Scientist: The target is ribonuclease HII from Bacillota: MTFTAYEKDYRKKGSKLIAGIDEVGRGSLFGDVLSCAIIMKEDSNIEGVNDSKKLTAKKRKELYNKILEDSIAVGIGRADAKTIDKLNIKMATHLSMVRAIENLRDSQGNLVVPDLVLIDAENIETTIFQHSIIKGDENCYSIACASIIAKVYRDSLCDKWATIYPGYGIEKHKGYGTKFHREALKAYGPSPMHRKSFMNNLKKW

The starting design is an antibody Fv: VH: QITLKESGPTLVKPTQTLTLTCTVSGFSLTWRIVNWIRQPPGKALEWLGVIDIFGLVLYNAAFMSRLTITKDNSKNQVVLTMNNMDPVDTATYYCARDLKYVDPSPFEYWGQGTLVTVSS VL: DIQMTQSPSSLSASVGDRVTITCKASQDIDDDLAWYQQKPGKAPKLLIYDAKNRATGVPDRFSGSGYGTDFTFTISSLQPEDIATYFCQQYYTVDSTFGQGTKLEIK

Co-folded model of the target and the binder:
Amino acid sequence: MTFTAYEKDYRKKGSKLIAGIDEVGRGSLFGDVLSCAIIMKEDSNIEGVNDSKKLTAKKRKELYNKILEDSIAVGIGRADAKTIDKLNIKMATHLSMVRAIENLRDSQGNLVVPDLVLIDAENIETTIFQHSIIKGDENCYSIACASIIAKVYRDSLCDKWATIYPGYGIEKHKGYGTKFHREALKAYGPSPMHRKSFMNNLKKW
Amino acid sequence: QITLKESGPTLVKPTQTLTLTCTVSGFSLTWRIVNWIRQPPGKALEWLGVIDIFGLVLYNAAFMSRLTITKDNSKNQVVLTMNNMDPVDTATYYCARDLKYVDPSPFEYWGQGTLVTVSS
Amino acid sequence: DIQMTQSPSSLSASVGDRVTITCKASQDIDDDLAWYQQKPGKAPKLLIYDAKNRATGVPDRFSGSGYGTDFTFTISSLQPEDIATYFCQQYYTVDSTFGQGTKLEIK
């Protein structure tokens, strides 16, 4: 019914510290897969969070600021290209989500342990009670907040990565397999931050 | 109470390396963004660089080859290192906390500043 | 680099006067513009952010306006304690730049 219904219903059942979790960069050819875990304040309901896919980068950063201002705790978890190649993208994504939960801290830097995690379409290895929500970024407020945090932060990393590995266009396509990115790979070969396990399938496209 | 305080040498000889420490209180570096800015006597402020909550550093392109910014969240410290100092680098050096949670941002809280003089 | 040009470079006014300072960006910066007050020997103090929003604790006599390239800072009724240098900052890009400042004096 309402976008905050999952949080409200679980609070009625006794949950006090509810984290939403989402990842970004799963489909990228380059760099980390990254997850955010976030605990929003009880009465938080920021407008426009569910429309994040249509936002400009500037408006997404505005929501990012509002989300952090209205949060109890935030955590980021990352798994690099080497880890993705070693494990696979599914298990690396789960690892990034676990790391995001483990890194949850409040505004004073104190560790915060949630009593419930709401996760976008994944089940992860954790001792914390979890609920997997299909299309969680569309159906769950806390997951949508996490999605925005993850997207903005990973885009900032891509800007930094583009200065270290120029010429691939990372600052624009964020490591995804655009025509420009594939042509740069033909011209320069993969960088140390390219996901080699993804490269093996690139020729079939 | 939110405070930032710069500490380090006030006199540096040409070619030496400057190291300044910003010690923060009343907020956590795990959540807030700190910048380094300087002001040469009688001149405009110059932004030097930023370190974000996750440790990502961006530098002013004009100074990039000479700068290193690091932080230690557990010590509440952000450290600026600037190599190969020259008399034109004489300035008051500030650390400042962003108003916003993502760079770029205006600077809400400033340290008192420390004047660094570069002369033989 | 985005250049920030302030006008005037200095200004003398009487207590109670309306004071206006302008800042022009070399390119469109939306509303990513702040105004600071700096007294001699002190750190800057943030007054206005996002072109028009007063920072916490800033008196109502301070205001800002503008969008794009042309920005205005106003003190509606000058007080003796407002003697300072005022300057703008763009934060449209991470590589922030500042205006050269406007020195405000009492006649």
């Amino acid at each position: 019914m309402t976008f905050t219904a999952y949080e409200k219903d679980y609070r009625k059942k006794g949950s006090k510290l509810i984290a939403g979790i989402d990842e970004v960069g799963r489909g990228s050819l380059f760099g980390d897969v990254l997850s955010c875990a976030i605990i929003m304040k009880e009465d938080s309901n920021i407008e426009g969070v569910n429309d994040s896919k249509k936002l400009t980068a500037k408006k997404r950063k505005e929501l990012y600021n509002k989300i952090l201002e209205d949060s109890i705790a935030v955590g980021i978890g990352r798994a690099d290209a080497k880890t993705i190649d070693k494990l696979n993208i599914k298990m690396a994504t789960h690892l990034s989500m676990v790391r995001a939960i483990e890194n949850l801290r409040d505004s004073q830097g104190n560790l915060v342990v949630p009593d419930l995690v709401l996760i976008d379409a994944e089940n992860i290895e954790t001792t914390i009670f979890q609920h997997s929500i299909i299309k969680g970024d569309e159906n769950c407020y806390s997951i949508a907040c996490a999605s925005i945090i993850a997207k903005v932060y990973r885009d900032s990393l891509c800007d930094k990565w583009a200065t270290i590995y120029p010429g691939y266009g990372i600052e624009k396509h964020k490591g995804y397999g655009t025509k420009f990115h594939r042509e740069a790979l033909k011209a320069y070969g993969p960088s140390p931050m390219h996901r080699k396990s993804f490269m093996n399938n690139l020729k079939k496209w | 109470q939110i405070t930032l305080k710069e500490s380090g040498p006030t006199l540096v000889k040409p070619t030496q390396t400057l190291t300044l420490t910003c010690t923060v209180s009343g907020f956590s570096l795990t959540w807030r963004i700190v910048n380094w800015i300087r002001q040469p006597p009688g001149k405009a402020l110059e932004w030097l660089g930023v370190i974000d909550i996750f440790g990502l550093v961006l530098y002013n392109a004009a100074f990039m080859s000479r700068l290193t910014i690091t932080k230690d969240n557990s010590k509440n410290q952000v450290v600026l290192t600037m190599n190969n100092m020259d008399p034109v680098d004489t300035a008051t050096y500030y650390c400042a906390r962003d108003l916003k949670y993502v760079d770029p941002s205006p600077f809400e809280y400033w340290g008192q500043g420390t004047l660094v003089t570069v002369s033989s | 680099d985005i250049q920030m040009t302030q006008s005037p470079s200095s200004l003398s006014a009487s207590v109670g006067d309306r004071v206006t300072i302008t800042c022009k960006a070399s390119q469109d910066i939306d509303d990513d513009l702040a105004w600071y007050q700096q007294k001699p020997g002190k750190a800057p103090k943030l007054l206005i952010y996002d072109a028009k929003n007063r920072a916490t604790g800033v008196p109502d006599r301070f205001s800002g306006s503008g969008y794009g390239t042309d920005f205005t800072f106003t003190i509606s009724s000058l007080q003796p304690e407002d003697i300072a240098t005022y300057f703008c900052q763009q934060y449209y890009t991470v590589d922030s730049t500042f205006g050269q400042g406007t020195k405000l004096e009492i006649k």

How does it sit on the target?

Colleague: The structures and outcomes here all come from prediction, and none from experiment. With each chain numbered sequentially, heavy W31 in CDR-H1 lies against the target's strand residues I72, A73 and V74 and loop residues D106 and S107. In CDR-H2, heavy F54 meets target I76 and Y153, while heavy L56 rests on the helix bearing S156, L157 and K160. Heavy Y101 and V102 in CDR-H3 cover another target helix, from K61 to E69. Light D30, D31 and D32 in CDR-L1 form salt bridges with target K58.

Scientist: Call the best design so far the template. What happens when the first step gives it heavy W31R and P104G?

Colleague: Computed binding goes down. The tryptophan spreads across the target's strand and loop, hydrogen-bonding to the backbone of R105 and D106, while the CDR-H3 proline only grazes target K61. The variant cannot be placed reliably. Losing the broad ring or loosening CDR-H3 could be responsible.

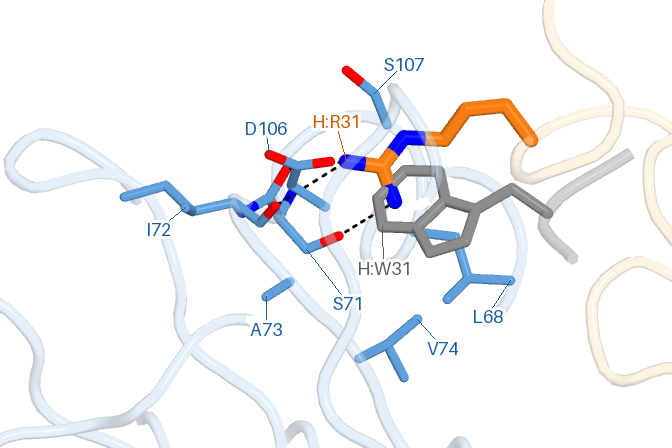
Heavy W31R is shown by target I72, V74 and D106, with the old side chain gray, the new one orange and target residues blue. Dashes in these pictures mark polar contacts in a single prediction; a bond that most other predictions lack is treated as absent in the text.

Scientist: What about light D30Y with D31W?

Colleague: The modelled interface deteriorates sharply. Both aspartates pair with target K58, and aromatic rings cannot supply their charge. That is a plausible cause, though the new pose is too uncertain to read.

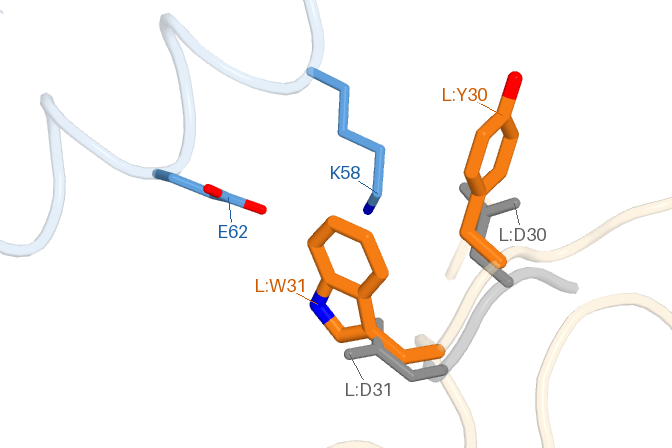
Light D30Y and D31W appear with target K58 and E62.

Scientist: And heavy D52E with V57T, in CDR-H2?

Colleague: Computed binding goes up, and this becomes the template. Where valine only brushes target K160, threonine hydrogen-bonds to it through both backbone and hydroxyl. The longer glutamate lightly reaches target S156 as well as Y153. Heavy S28 and T30 also gain hydrogen bonds to the target loop's backbone. Neither replacement can be credited alone.

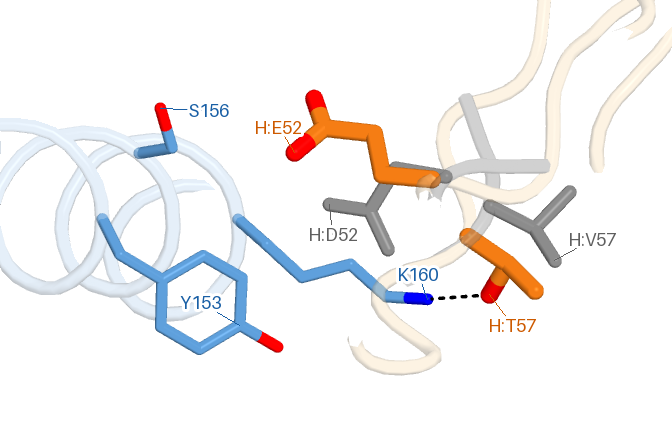
Heavy D52E and V57T are drawn with target Y153, S156 and K160.

Scientist: How does heavy E52L fare?

Colleague: Predicted binding falls steeply. Leucine keeps none of the glutamate's faint contact with target Y153 and S156, and heavy D103 loses its backbone hydrogen bond to target K61. These modest changes hardly explain so large a drop.

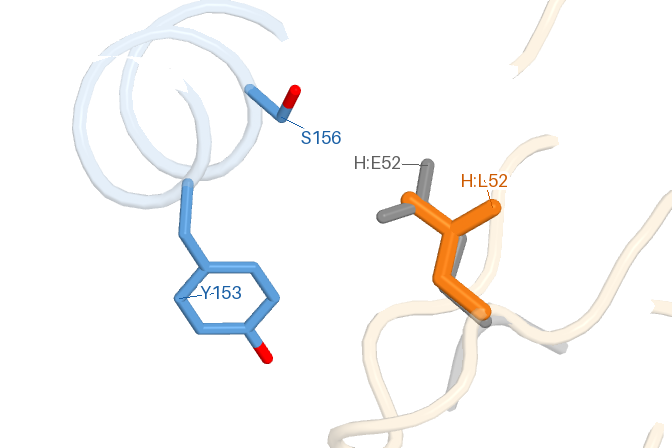
Heavy E52L is shown with target Y153 and S156.

Scientist: What does heavy D103R do in CDR-H3?

Colleague: The modelled interface improves, so arginine joins the template. The contacts don't show why: the aspartate's backbone hydrogen bond to target K61 gives way to a glancing touch, and heavy L58 loses its packing against target K160.

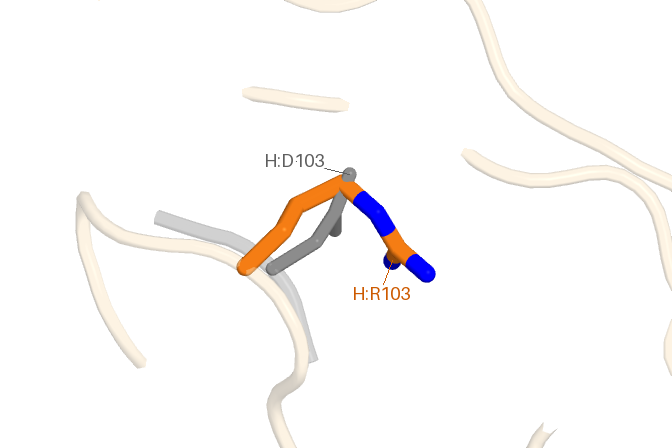
Heavy D103R is shown with no target residue near enough to draw.

Scientist: Suppose the step is heavy T57S with Y101Q.

Colleague: Computed binding goes far down. Serine keeps the backbone hydrogen bond to target K160 but loses the side-chain one. Glutamine keeps the backbone bond to target N65 and contact with L68, but lacks the tyrosine's packing against N65 and E69. Either loss could matter.

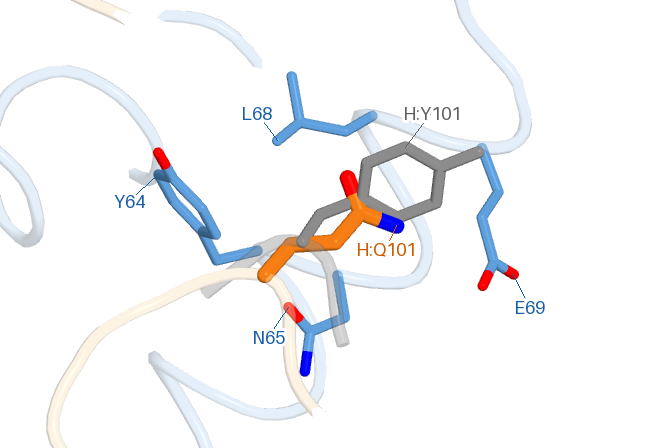
Heavy Y101Q appears with target Y64, N65, L68 and E69.

Scientist: And heavy L56M together with light V94K?

Colleague: This pair improves the modelled interface, and both are carried forward. Methionine covers the same target residues as leucine: Y153, S156, L157 and K160. Nearby, heavy E52 gains a hydrogen bond to Y153 as the backbone of heavy F54 loses one. In CDR-L3, the lysine just reaches target T163, where valine makes no lasting contact.

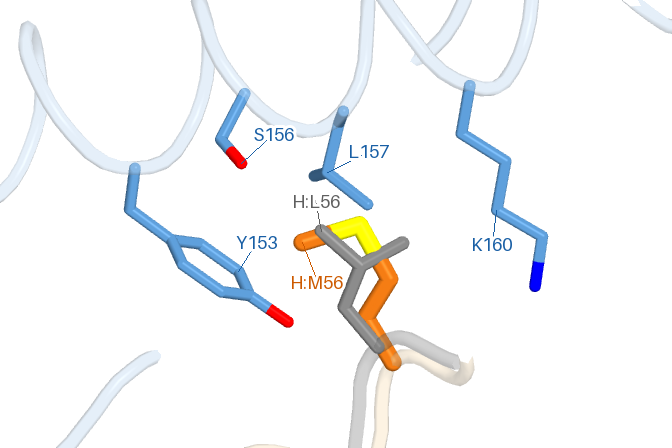
Heavy L56M is drawn with target Y153, S156, L157 and K160.

Scientist: What if heavy R103D restores the aspartate?

Colleague: Computed binding goes down. Either residue only skims target K61, although heavy V102 now loses its packing there. Arginine is thus preferred in both backgrounds, perhaps through an indirect effect on the loop.

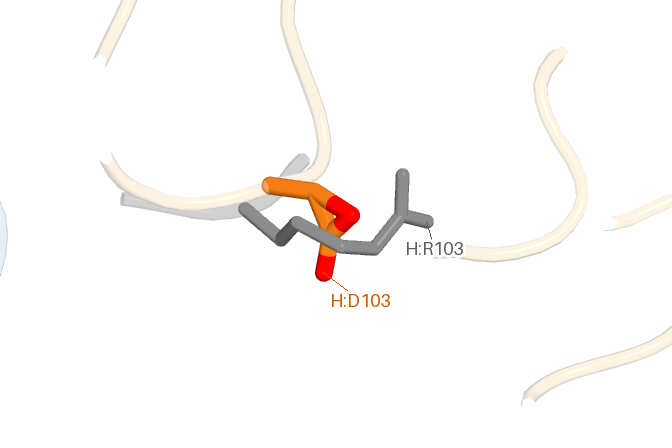
Heavy R103D appears with no target residue within drawing range.

Scientist: How about heavy M56L with V102L?

Colleague: There is a large deterioration in the modelled interface. Heavy L56 meets the same residues as methionine, but heavy E52 loses its hydrogen bond and packing with target Y153. Heavy L102 adds target V152 to the valine's contacts with K61 and Y64, so touching more residues is no guarantee of a better fit.

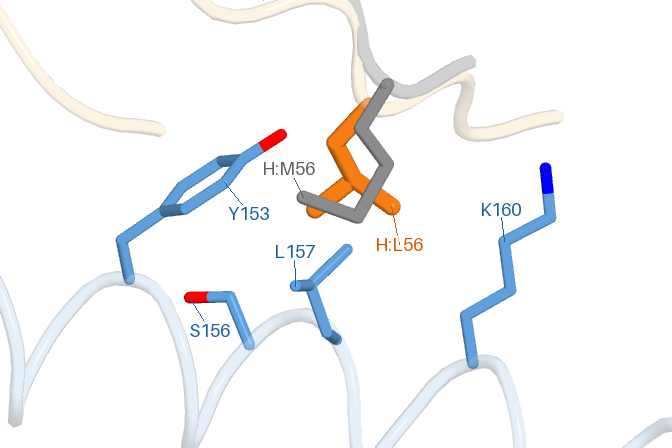
Heavy M56L is shown beside target Y153, S156, L157 and K160.

Scientist: What comes of heavy E52M?

Colleague: Computed binding drops heavily, and no dependable pose emerges. Methionine has similar reach but lacks the carboxylate that hydrogen-bonds to target Y153, which suggests that length alone is insufficient.

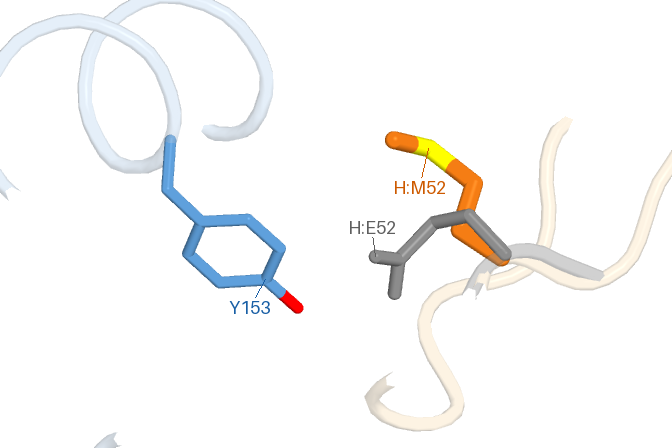
Heavy E52M is drawn with target Y153.

Scientist: And heavy V102L paired with light D32Y?

Colleague: The modelled interface deteriorates badly. Leucine retains target Y64 but loses K61, while tyrosine trades the salt bridge with target K58 for plain packing. Contacts along CDR-H1 rearrange too. The lost charge pair and the bulkier leucine may both contribute.

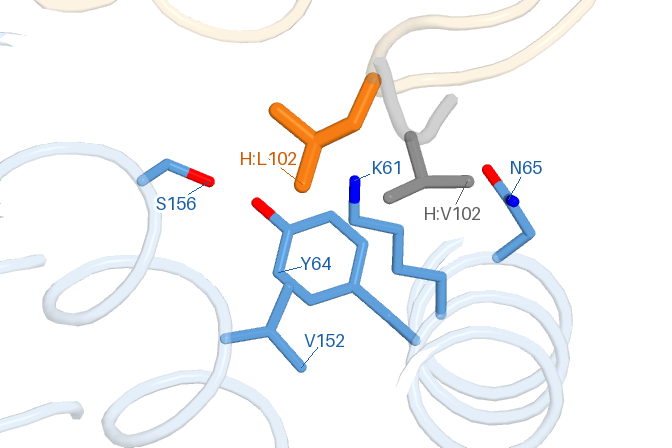
Heavy V102L appears with target K61, Y64, N65, V152 and S156.

Scientist: What does heavy M56L do by itself?

Colleague: Computed binding goes down. Leucine again covers the same helix residues, and heavy E52 again loses its hold on target Y153. Flexible, unbranched methionine may leave room for that neighboring bond. The drop is smaller than with heavy V102L added, implying that the latter carries its own cost.

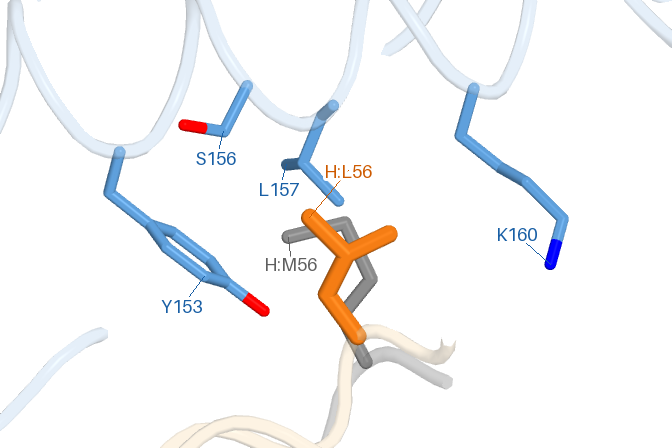
Heavy M56L is pictured with target Y153, S156, L157 and K160.

Scientist: Take heavy E52I with Y101R.

Colleague: Predicted binding goes down a long way. Isoleucine cannot make the glutamate's hydrogen bond to target Y153, and arginine lacks the ring that lies against target N65, L68 and E69. With the pose unresolved, these remain possible explanations.

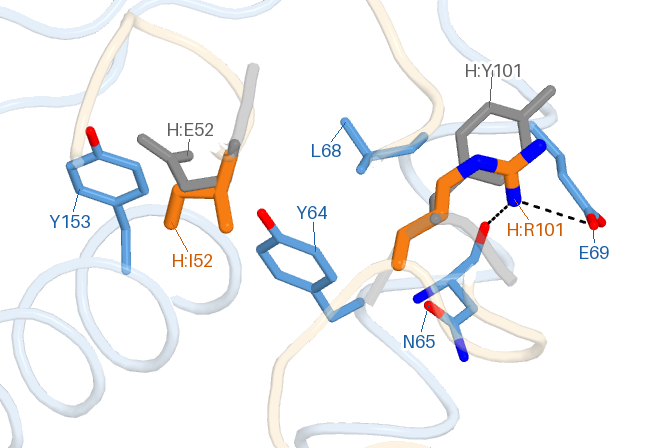
Heavy E52I and Y101R are shown with target Y64, N65, L68, E69 and Y153.

Scientist: How does the replacement heavy E52T compare?

Colleague: The modelled interface deteriorates greatly. Threonine finds no stable partner and the antibody shifts: heavy W31 picks up target I76, I149 and Y153, while heavy S28 and T30 lose their hydrogen bonds to the target loop. Threonine is polar, but probably too short to replace the glutamate's bond to Y153.

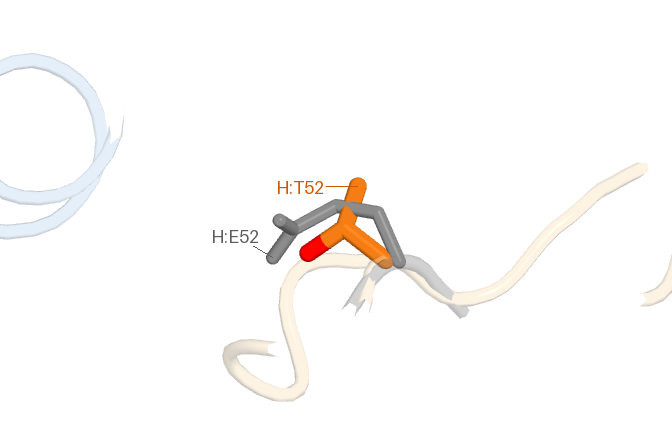
Heavy E52T is shown with the old binder overlaid on the new pose and no target residue close enough to draw.

Scientist: And heavy Y101K alone?

Colleague: Computed binding falls sharply. Lysine preserves the backbone hydrogen bond to target N65 and contact with L68, but loses the packing against N65 and E69 and forms no salt bridge with E69. As with glutamine, a slender chain seems a poor substitute for a flat ring on this helix.

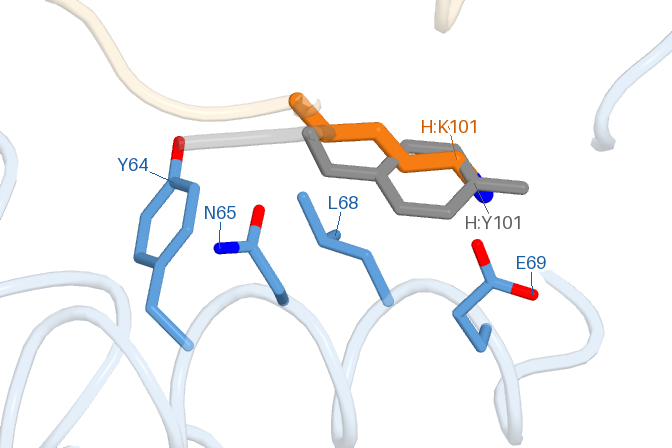
Heavy Y101K is drawn with target Y64, N65, L68 and E69.

Scientist: What about a step combining heavy F54I and Y101R?

Colleague: It makes the modelled interface much worse. In a shifted pose, isoleucine adds target Y64 and L68 to the phenylalanine's V74, I76 and Y153, but arginine holds none of the tyrosine's contacts. Heavy W31 also loses target S71 and I72. New polar bonds from heavy E52 to target K61 and Y64 apparently do not compensate.

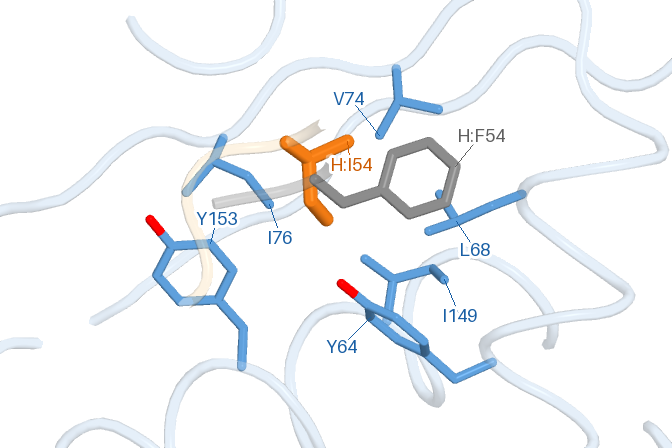
Heavy F54I appears with target Y64, L68, V74, I76 and Y153, with the old binder overlaid on the new pose.

Scientist: Which design ranks highest overall?

Colleague: The template carrying heavy D52E, L56M, V57T and D103R with light V94K. Its computed binding is far above the start's, and its interface is predicted with confidence. Its sequence is: VH: QITLKESGPTLVKPTQTLTLTCTVSGFSLTWRIVNWIRQPPGKALEWLGVIEIFGMTLYNAAFMSRLTITKDNSKNQVVLTMNNMDPVDTATYYCARDLKYVRPSPFEYWGQGTLVTVSS VL: DIQMTQSPSSLSASVGDRVTITCKASQDIDDDLAWYQQKPGKAPKLLIYDAKNRATGVPDRFSGSGYGTDFTFTISSLQPEDIATYFCQQYYTKDSTFGQGTKLEIK

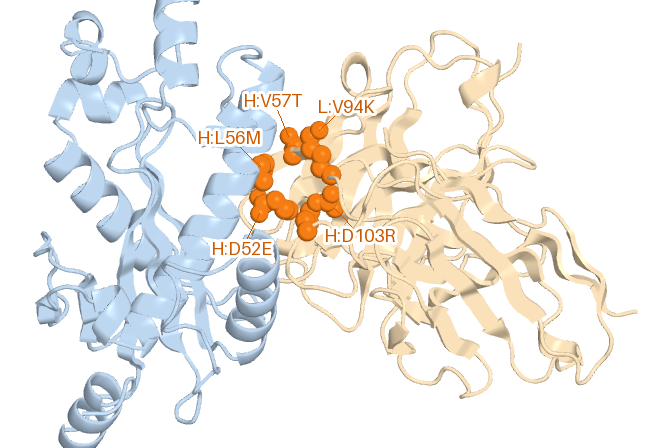
The whole final complex shows the target pale blue, the binder pale orange and the side chains that differ from the start as orange spheres.

Scientist: So what does this target want from a binder?

Colleague: The predictions favor aromatic side chains across the site: heavy W31 on the target's strand and loop, heavy F54 against V74, I76 and Y153, and heavy Y101 against N65, L68 and E69. Only the tyrosine's importance is isolated by a single replacement. Along the target helix from Y153 to K160, they favor glutamate at heavy 52, flexible methionine at heavy 56 and, less certainly, hydrogen-bonding threonine at heavy 57. They also prefer compact valine at heavy 102 and arginine over aspartate at heavy 103, while paired replacements suggest keeping light D31 and D32 acidic opposite target K58. The contribution of light K94 is unresolved.

They disfavor hydrophobic residues or threonine at heavy 52, slender polar or basic chains at heavy 101, leucine at heavy 56 or 102, and aromatic rings in place of the CDR-L1 aspartates.